The target, a HicB family antitoxin from a Pyrinomonadaceae bacterium: MNAAQYTYEAMWSEEERTFIARVTEFPSLAARGDSRGSSLRSLRRVVDAVVKDLAKSGEEIPEPSNGNKRGKK

The starting binder, a nanobody: QVQLQESGGGLVQPGGSLRLSCAASGSTGRIAYMGWYRQDPGKGRELVALILPLGGKLYAGSVKGRFTISRDNAKNTVYLEMSSLKPEDTAVYYCNALVRIRKGRFENFWGQGTQVTVSS

Co-folded model of the target and the binder:
């Protein structure tokens, strides 16, 4: 399972005056950035590291959300 | 179930140091990773540091080089060594654990938080 299959969103936070990216499958993970894209790239790097470590340790990793089945053949 | 108990917060002068501890109890064998977050009033929690199952460590850019996360597996305890503290580090610090509750399903568990105040 790779991180590209997870559900990412980035939103502007007026209070923090920054973009905040979040990922559905890891609700506690977030990353901030000056743009939507930079926040998502930063978050993706964190998620990739977490998933890689979990997989190497023999742990199960979160499955992508059910919404990822929209493109069924 | 996992329970997390933080300790080590307090008031410190700028440039000072603190060590936070988070003791995990309960079903600790199901913990996938642990980390530290912090939160200013009225804002969301910000990731500060993570420690991963194979010992990989991740830090927020704002604390890299000043904070160190570590783990004592025999005590199921994670530490955050904070040095060169600045007023902007003032926050409530929360311990977090990602815990496998069943195959493919994970939940976050949080401590109650410990206040860190850096003030001249």
């Amino acid at each position: 399972m790779n991180a590209a299959q997870y559900t990412y969103e980035a939103m502007w936070s007026e209070e923090e005056r920054t973009f905040i990216a979040r990922v559905t499958e890891f609700p506690s993970l977030a990353a901030r950035g000056d743009s939507r894209g930079s926040s998502l790239r930063s978050l993706r790097r964190v998620v990739d590291a977490v998933v890689k470590d979990l997989a190497k340790s023999g742990e199960e990793i979160p499955e992508p959300s059910n919404g990822n089945k929209r493109g069924k053949k | 179930q996992v329970q997390l108990q933080e300790s080590g917060g307090g008031l410190v002068q700028p440039g000072g140091s603190l060590r936070l501890s988070c003791a995990a109890s309960g079903s600790t064998g199901r913990i996938a990773y642990m980390g530290w977050y912090r939160q200013d009033p009225g804002k969301g929690r910000e990731l500060v540091a993570l420690i991963l199952p194979l010992g990989g460590k991740l830090y927020a850019g704002s604390v890299k080089g000043r904070f160190t996360i570590s783990r004592d597996n025999a005590k199921n305890t994670v530490y955050l060594e904070m040095s060169s503290l600045k007023p902007e580090d003032t926050a409530v610090y929360y311990c977090n654990a990602l815990v496998r509750i069943r195959k493919g399903r994970f939940e976050n568990f949080w401590g109650q938080g410990t206040q860190v105040t850096v003030s001249s």

The site comprised a target helix running from Val46 to Ser57, a loop carrying Phe26 and Ser28, and a stretch from Glu59 to Pro62. The nanobody's CDR2 lay against the helix, while CDR3 reached both loops. Numbering is sequential along each chain and follows no antibody scheme. All structures and binding effects were computed, and however plausible, none was measured. Each variant was compared with its parent, the best design up to that point.

The first variant had lysine in place of Leu98, a CDR3 residue that packed on the target's Phe26. Its effect on binding was evaluated, and the prediction was unfavorable. No reliable complex emerged, possibly because a charge was costly to bury beside an aromatic ring.

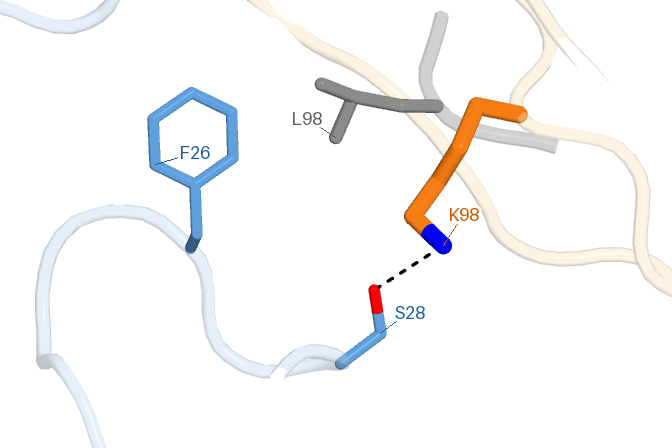
Lysine in place of Leu98 near the target's Phe26 and Ser28, with the old side chain gray, the new one orange and target residues blue. Throughout, dashed lines are the polar contacts of just the one model drawn; only those that persist from model to model count as bonds in the text.

Serine went in place of Asn96, which grazed the target's Ser28 from CDR3. The binder bearing this swap was predicted to perform like the parent. Ser96 made no lasting contact, and the binder's Arg100 lost its salt bridge to the target's Glu59, so neither interaction seemed essential.

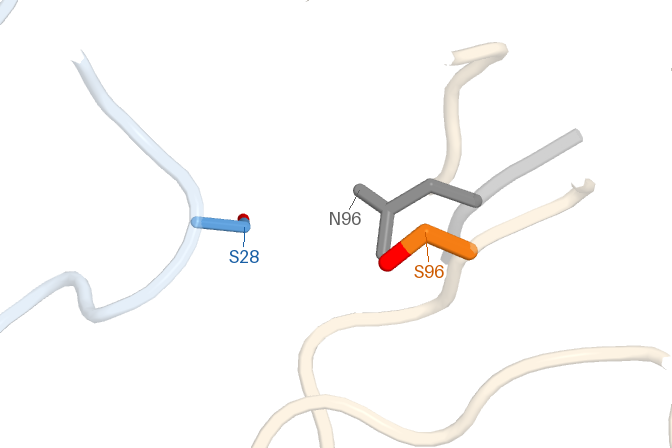
Serine in place of Asn96, with the target's Ser28.

Two CDR2 swaps came together: tyrosine in place of Leu52, which packed on the target's Val50 and Asp53, and methionine in place of Leu54, which lay against the target's Asp53, Lys56 and Ser57. The predicted effect on binding was unfavorable. The binder could not be placed with confidence. Crowding against the helix was plausible, but neither swap could be singled out.

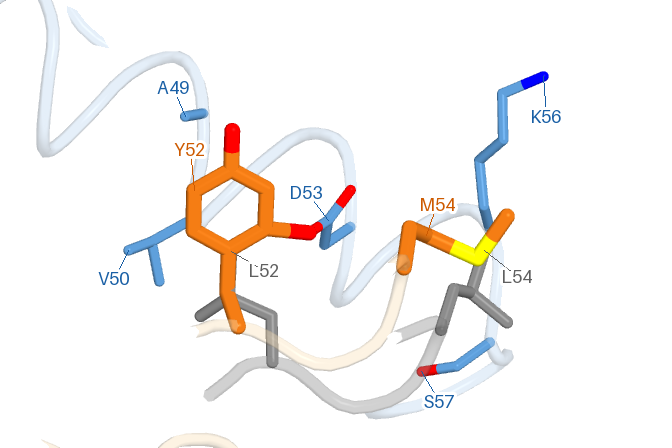
Tyrosine and methionine in place of Leu52 and Leu54, with the target's Ala49, Val50, Asp53, Lys56 and Ser57.

Arginine was tried in place of Asn96, at the edge of the target's Ser28. Once this swap was made, the modelled interaction was undermined, and the binding geometry became uncertain. Since serine had been tolerated, arginine's length or charge was the likely problem.

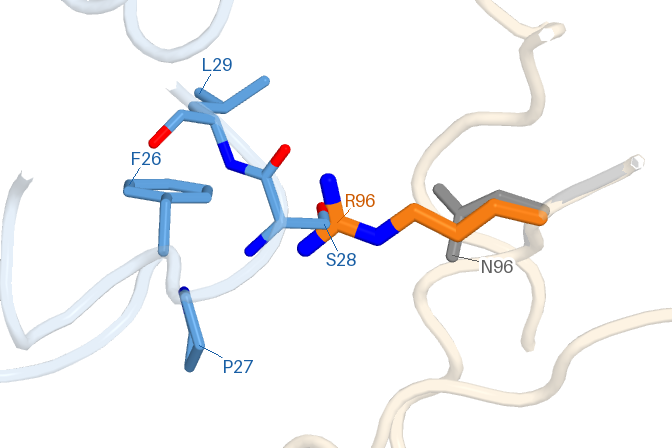
Arginine in place of Asn96, overlaid on the parent's pose beside target residues Phe26 to Leu29.

Glutamate went in place of Ala32, a CDR1 residue that brushed the target's Leu54. Scored against the parent, this variant was predicted to bind worse, and it gave no dependable pose. A carboxylate may have been unwelcome beside that leucine and the target's acidic Glu59.

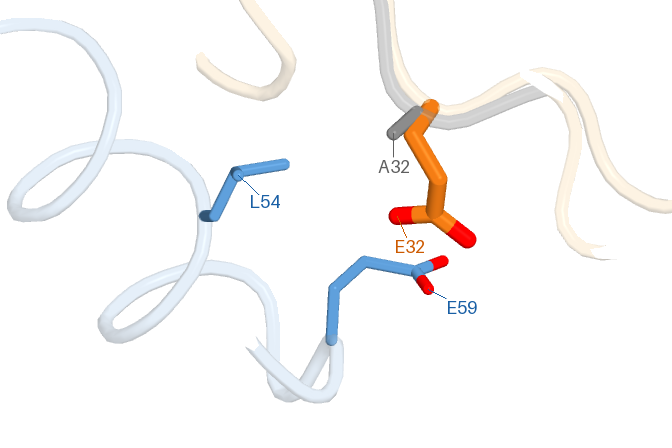
Glutamate in place of Ala32, overlaid on the parent's pose near the target's Leu54 and Glu59.

Aspartate was put in place of Asn108, a CDR3 residue that packed on and hydrogen-bonded to the target's Ser28. The computed call on binding was strongly favorable, and this variant became the parent. Asp108 kept the hydrogen bond, the binder's Phe106 gained packing on the target's Glu59, and its Gly104 lost a backbone bond to Glu60. A carboxylate may have accepted the serine's hydrogen bond more strongly than an amide, though the contacts alone did not explain so large a gain.

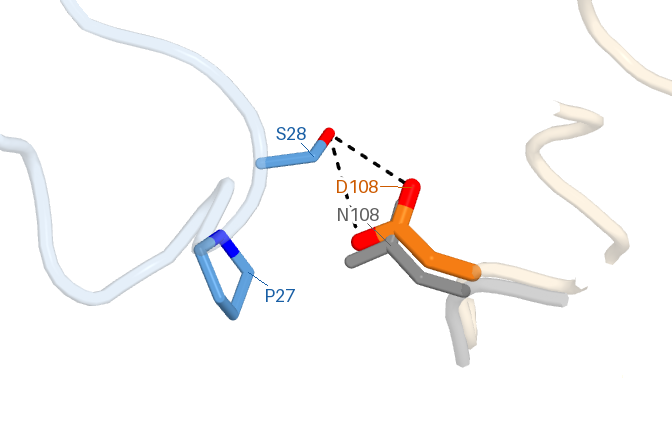
Aspartate in place of Asn108, with the target's Pro27 and Ser28.

Tyrosine went in place of Phe106, whose ring in CDR3 rested on the target's Glu59 and Pro62. This binder underperformed the parent in the prediction. Tyr106 packed on the target's Glu60 and Pro62 and hydrogen-bonded to the Glu60 backbone. The new bond may not have repaid the cost of stripping water from the hydroxyl.

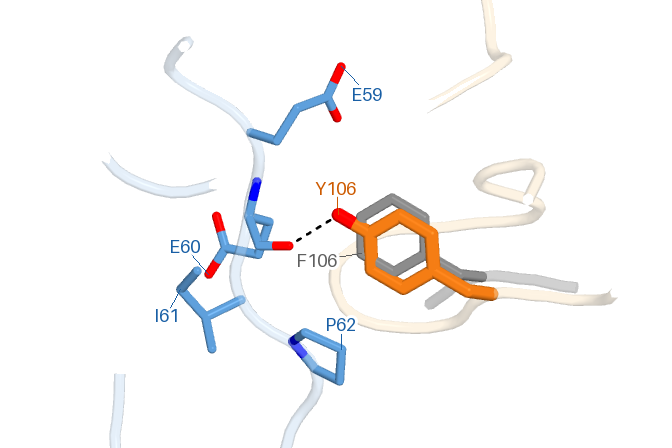
Tyrosine in place of Phe106, with target residues Glu59 to Pro62.

Phenylalanine was tried in place of Leu98, the neighbor of the target's Phe26. The predicted effect was favorable, and the swap was carried forward. Phe98 reached both Phe26 and Pro62 on the target, suggesting that the larger ring filled the nonpolar space between them. The binder's Gly104 regained its bond to the target's Glu60 and Asp108 added one to the Ser28 backbone, although Arg100 lost its salt bridge to Glu59.

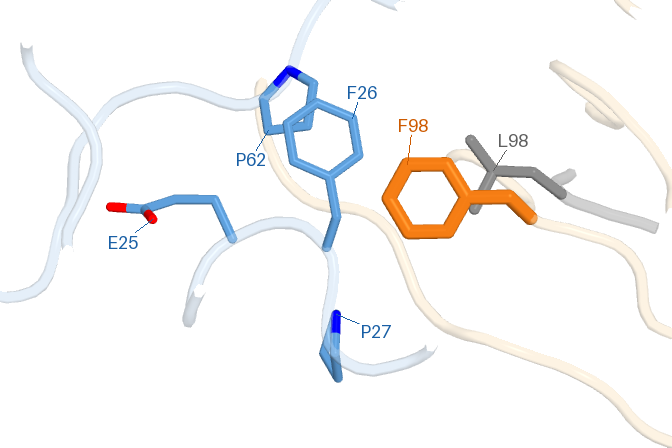
Phenylalanine in place of Leu98, with the target's Glu25, Phe26, Pro27 and Pro62.

The next variant had isoleucine in place of Phe98, which spanned the target's Phe26 and Pro62, and glutamate in place of Gly104, whose backbone bonded to the target's Glu60 and Glu63. With both made, the modelled interaction was severely undermined, and no trustworthy pose remained. Lost ring packing, charge repulsion or a less flexible CDR3 could each have contributed.

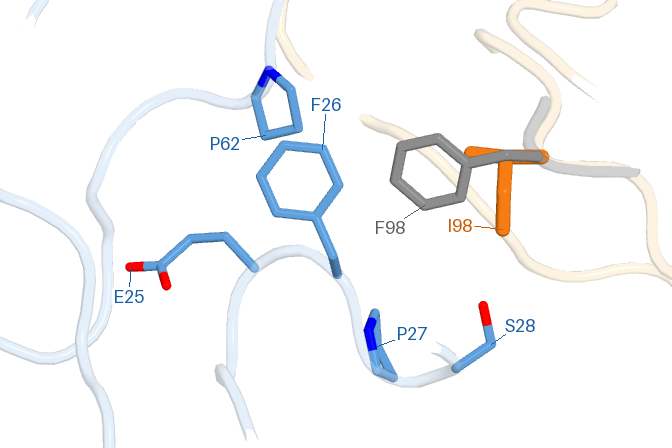
Isoleucine in place of Phe98, overlaid on the parent's pose with target residues Glu25 to Ser28 and Pro62.

Valine went in place of Leu52, which sat on the target's Val50 and Asp53. Its predicted binding was judged worse than the parent's. Val52 touched the same residues, so the contacts gave no explanation; the shorter side chain perhaps fitted less snugly.

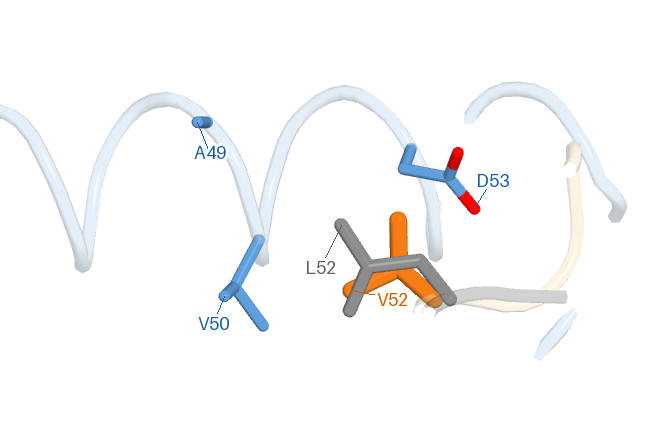
Valine in place of Leu52, with the target's Ala49, Val50 and Asp53.

Lysine in place of Pro53, which packed on the target's Leu54 and Ser57, was combined with tryptophan in place of Phe106, which by now covered the target's Glu60, Ile61 and Pro62. The computed verdict on binding was strongly favorable, and both swaps entered the parent. Lys53 made a backbone hydrogen bond to the target's Asp53 and packed on Glu59. Trp106 kept the old ring's partners, and the binder's Arg100 gained a salt bridge to Glu60. A positive charge near acidic residues, a freed backbone NH and a broader ring were all plausible benefits, but the credit could not be divided.

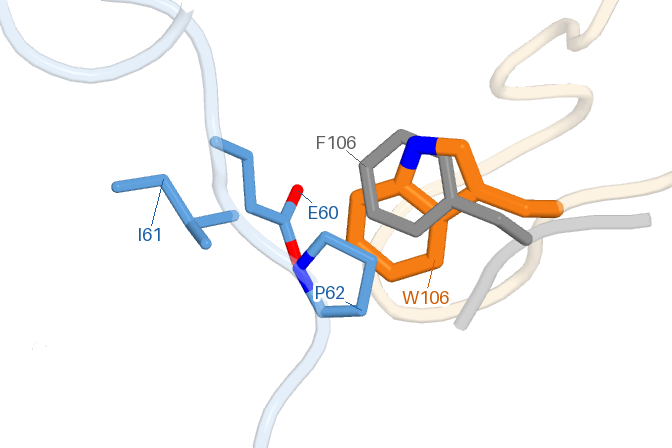
Tryptophan in place of Phe106, with the target's Glu60, Ile61 and Pro62.

Valine went in place of Ala32, which skimmed the target's Leu54, along with isoleucine in place of Gly56, a CDR2 residue with no steady target contact. The binder bearing both was expected to perform like the parent. Val32 packed on that leucine, while Ile56 found no partner. The binder's Tyr33 traded packing on the target's Phe26 for a hydrogen bond to Ser28, and Phe98 lost touch with Pro62.

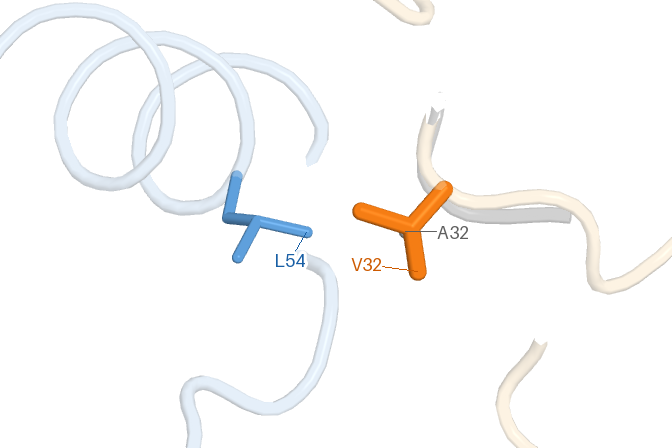
Valine in place of Ala32, with the target's Leu54.

Valine in place of Ala32, beside the target's Leu54, was then tested alone. The prediction showed no appreciable effect on binding. The same contacts shifted, suggesting that valine's gains and losses cancelled and that Ile56 had mattered little.

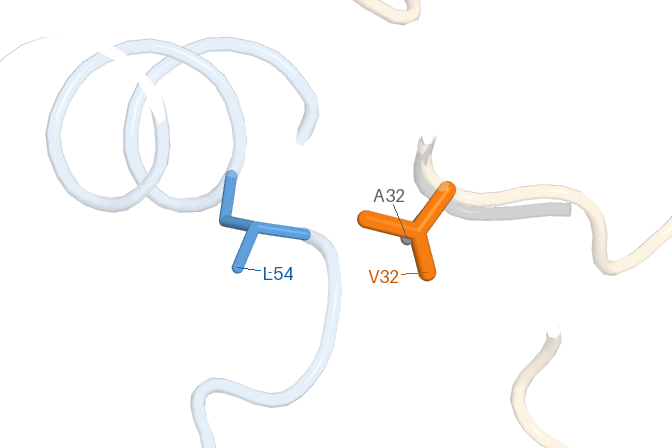
The single swap of valine in place of Ala32, next to the target's Leu54.

Serine went in place of Gly29, which had no stable target contact in CDR1, and proline in place of Lys103, which grazed the target's Glu60 from CDR3. After these swaps, the modelled interaction was preserved. Ser29 stayed clear and Pro103 barely met Glu60, so both positions appeared peripheral.

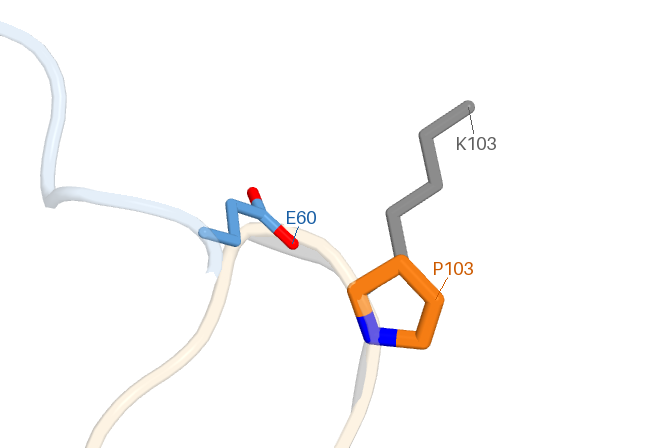
Proline in place of Lys103, with the target's Glu60.

Phenylalanine was put in place of the binder's Leu54, which packed on the target's Asp53, Lys56 and Ser57. Scored against the parent, it was predicted to bind worse. Phe54 kept the backbone bond to Asp53 but lost contact with Lys56. A rigid ring probably followed this polar helix surface less well than leucine.

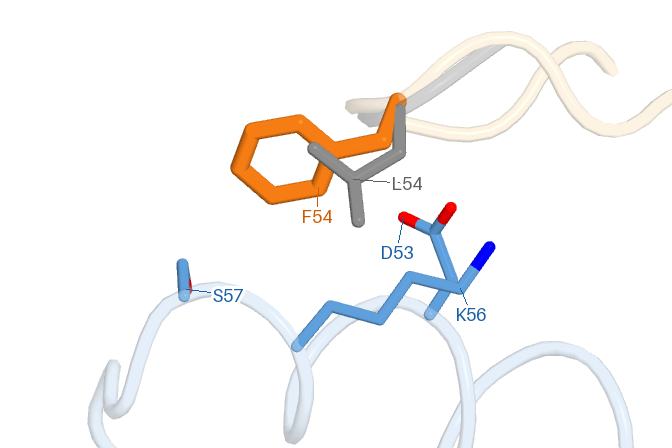
Phenylalanine in place of the binder's Leu54, with the target's Asp53, Lys56 and Ser57.

Proline in place of Lys103, at the fringe of the target's Glu60, was evaluated on its own. The computed call was neutral. Contact remained marginal, implying that this lysine's charge added little despite the acidic neighbor.

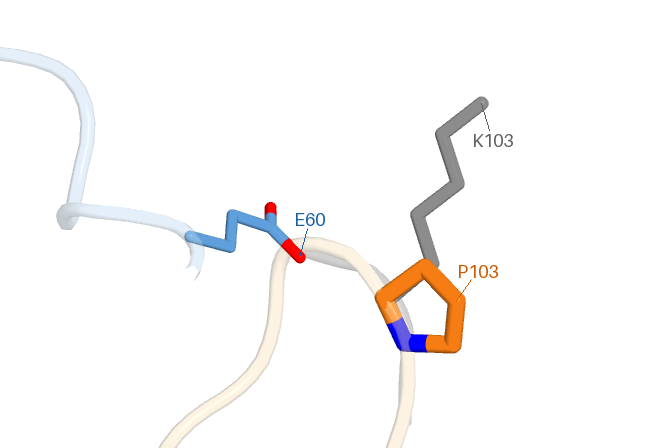
The single swap of proline in place of Lys103, near the target's Glu60.

Tyrosine alone went in place of Leu52, which packed on the target's Ala49, Val50 and Asp53. This binder fell far short of the parent in predicted binding. Tyr52 kept those partners, but the binder's Leu58 lost contact with Ala49 and CDR1 contacts shifted. With valine also disfavored, the spot seemed sized for leucine, and the ring may have wedged its neighbors aside.

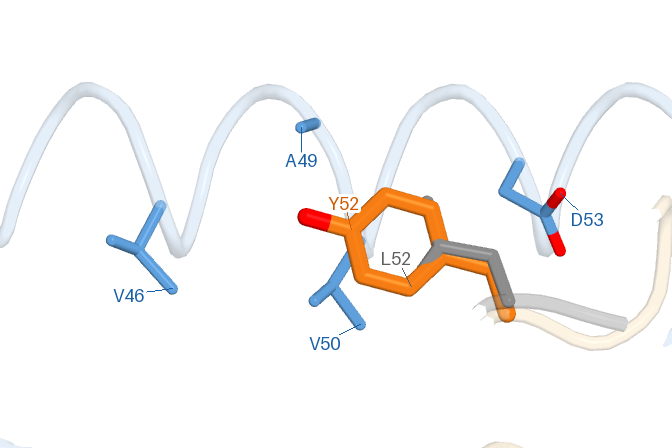
Tyrosine in place of Leu52, with the target's Val46, Ala49, Val50 and Asp53.

Isoleucine was tried in place of Leu50, a CDR2 residue packed on the target's Leu29. No real effect on binding was predicted. Ile50 lightly touched the target's Leu29, Val46 and Val50, and the binder's Tyr33 again exchanged Phe26 packing for a bond to Ser28. Either aliphatic shape apparently sufficed.

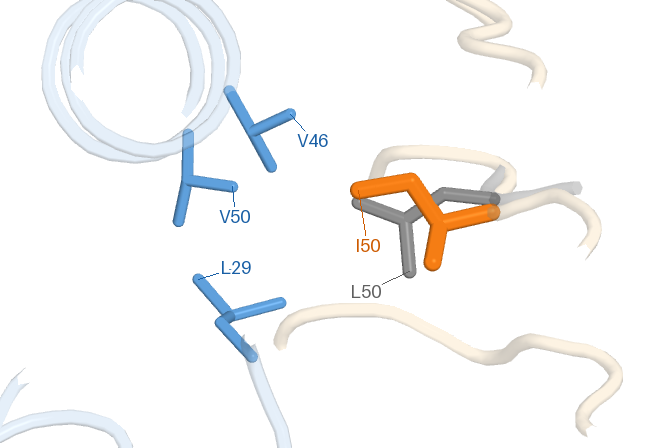
Isoleucine in place of Leu50, with the target's Leu29, Val46 and Val50.

Arginine went in place of Tyr33, a CDR1 residue lying on the target's Phe26, Leu29 and Val50, together with leucine in place of Phe98, which touched the target's Phe26 and Pro62. With this pair, the modelled interaction was badly undermined. Arg33 hydrogen-bonded to the target's Ser28 and packed only on Leu29, while Leu98 made no steady contact. Leaving Phe26 without either ring was the likely cost, though the swaps were not separated.

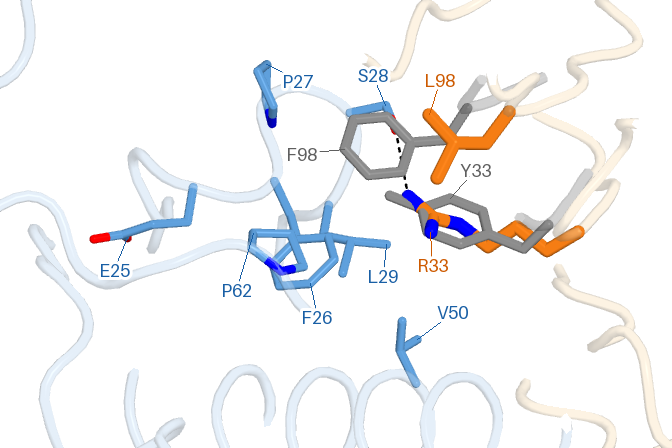
Arginine and leucine in place of Tyr33 and Phe98, with target residues Glu25 to Leu29, Val50 and Pro62.

The best design carried Lys53, Phe98, Trp106 and Asp108. It was predicted to bind far better than the start, with a confidently modelled interface.

Its sequence: QVQLQESGGGLVQPGGSLRLSCAASGSTGRIAYMGWYRQDPGKGRELVALILKLGGKLYAGSVKGRFTISRDNAKNTVYLEMSSLKPEDTAVYYCNAFVRIRKGRWEDFWGQGTQVTVSS

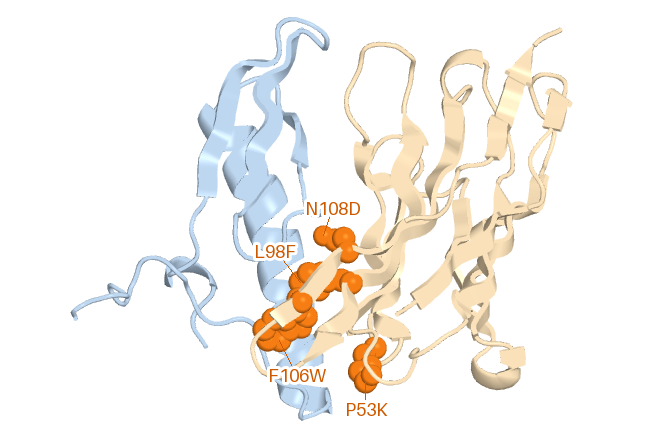
The final complex, with the target pale blue, the binder pale orange and the side chains that differ from the start as orange spheres.

Overall, the predictions favored aromatic cover for the target's nonpolar patch: binder Tyr33 on Phe26, Leu29 and Val50, and binder Phe98 between Phe26 and Pro62. The target's Ser28 was best served by aspartate at binder position 108, supported by the framework's Tyr37 and Trp110. Against the helix, leucine was preferred at binder positions 52 and 54. Along the acidic Glu59 to Pro62 stretch, the binder's Lys53 and Trp106 were favored as a pair, with Arg100 and the Gly104 backbone engaging Glu60. Binder positions 29, 50, 56 and 103 tolerated the swaps tried. The predictions argued against charged side chains at binder positions 32, 96 and 98, a shorter or bulkier residue at 52, a ring at 54 and tyrosine at 106.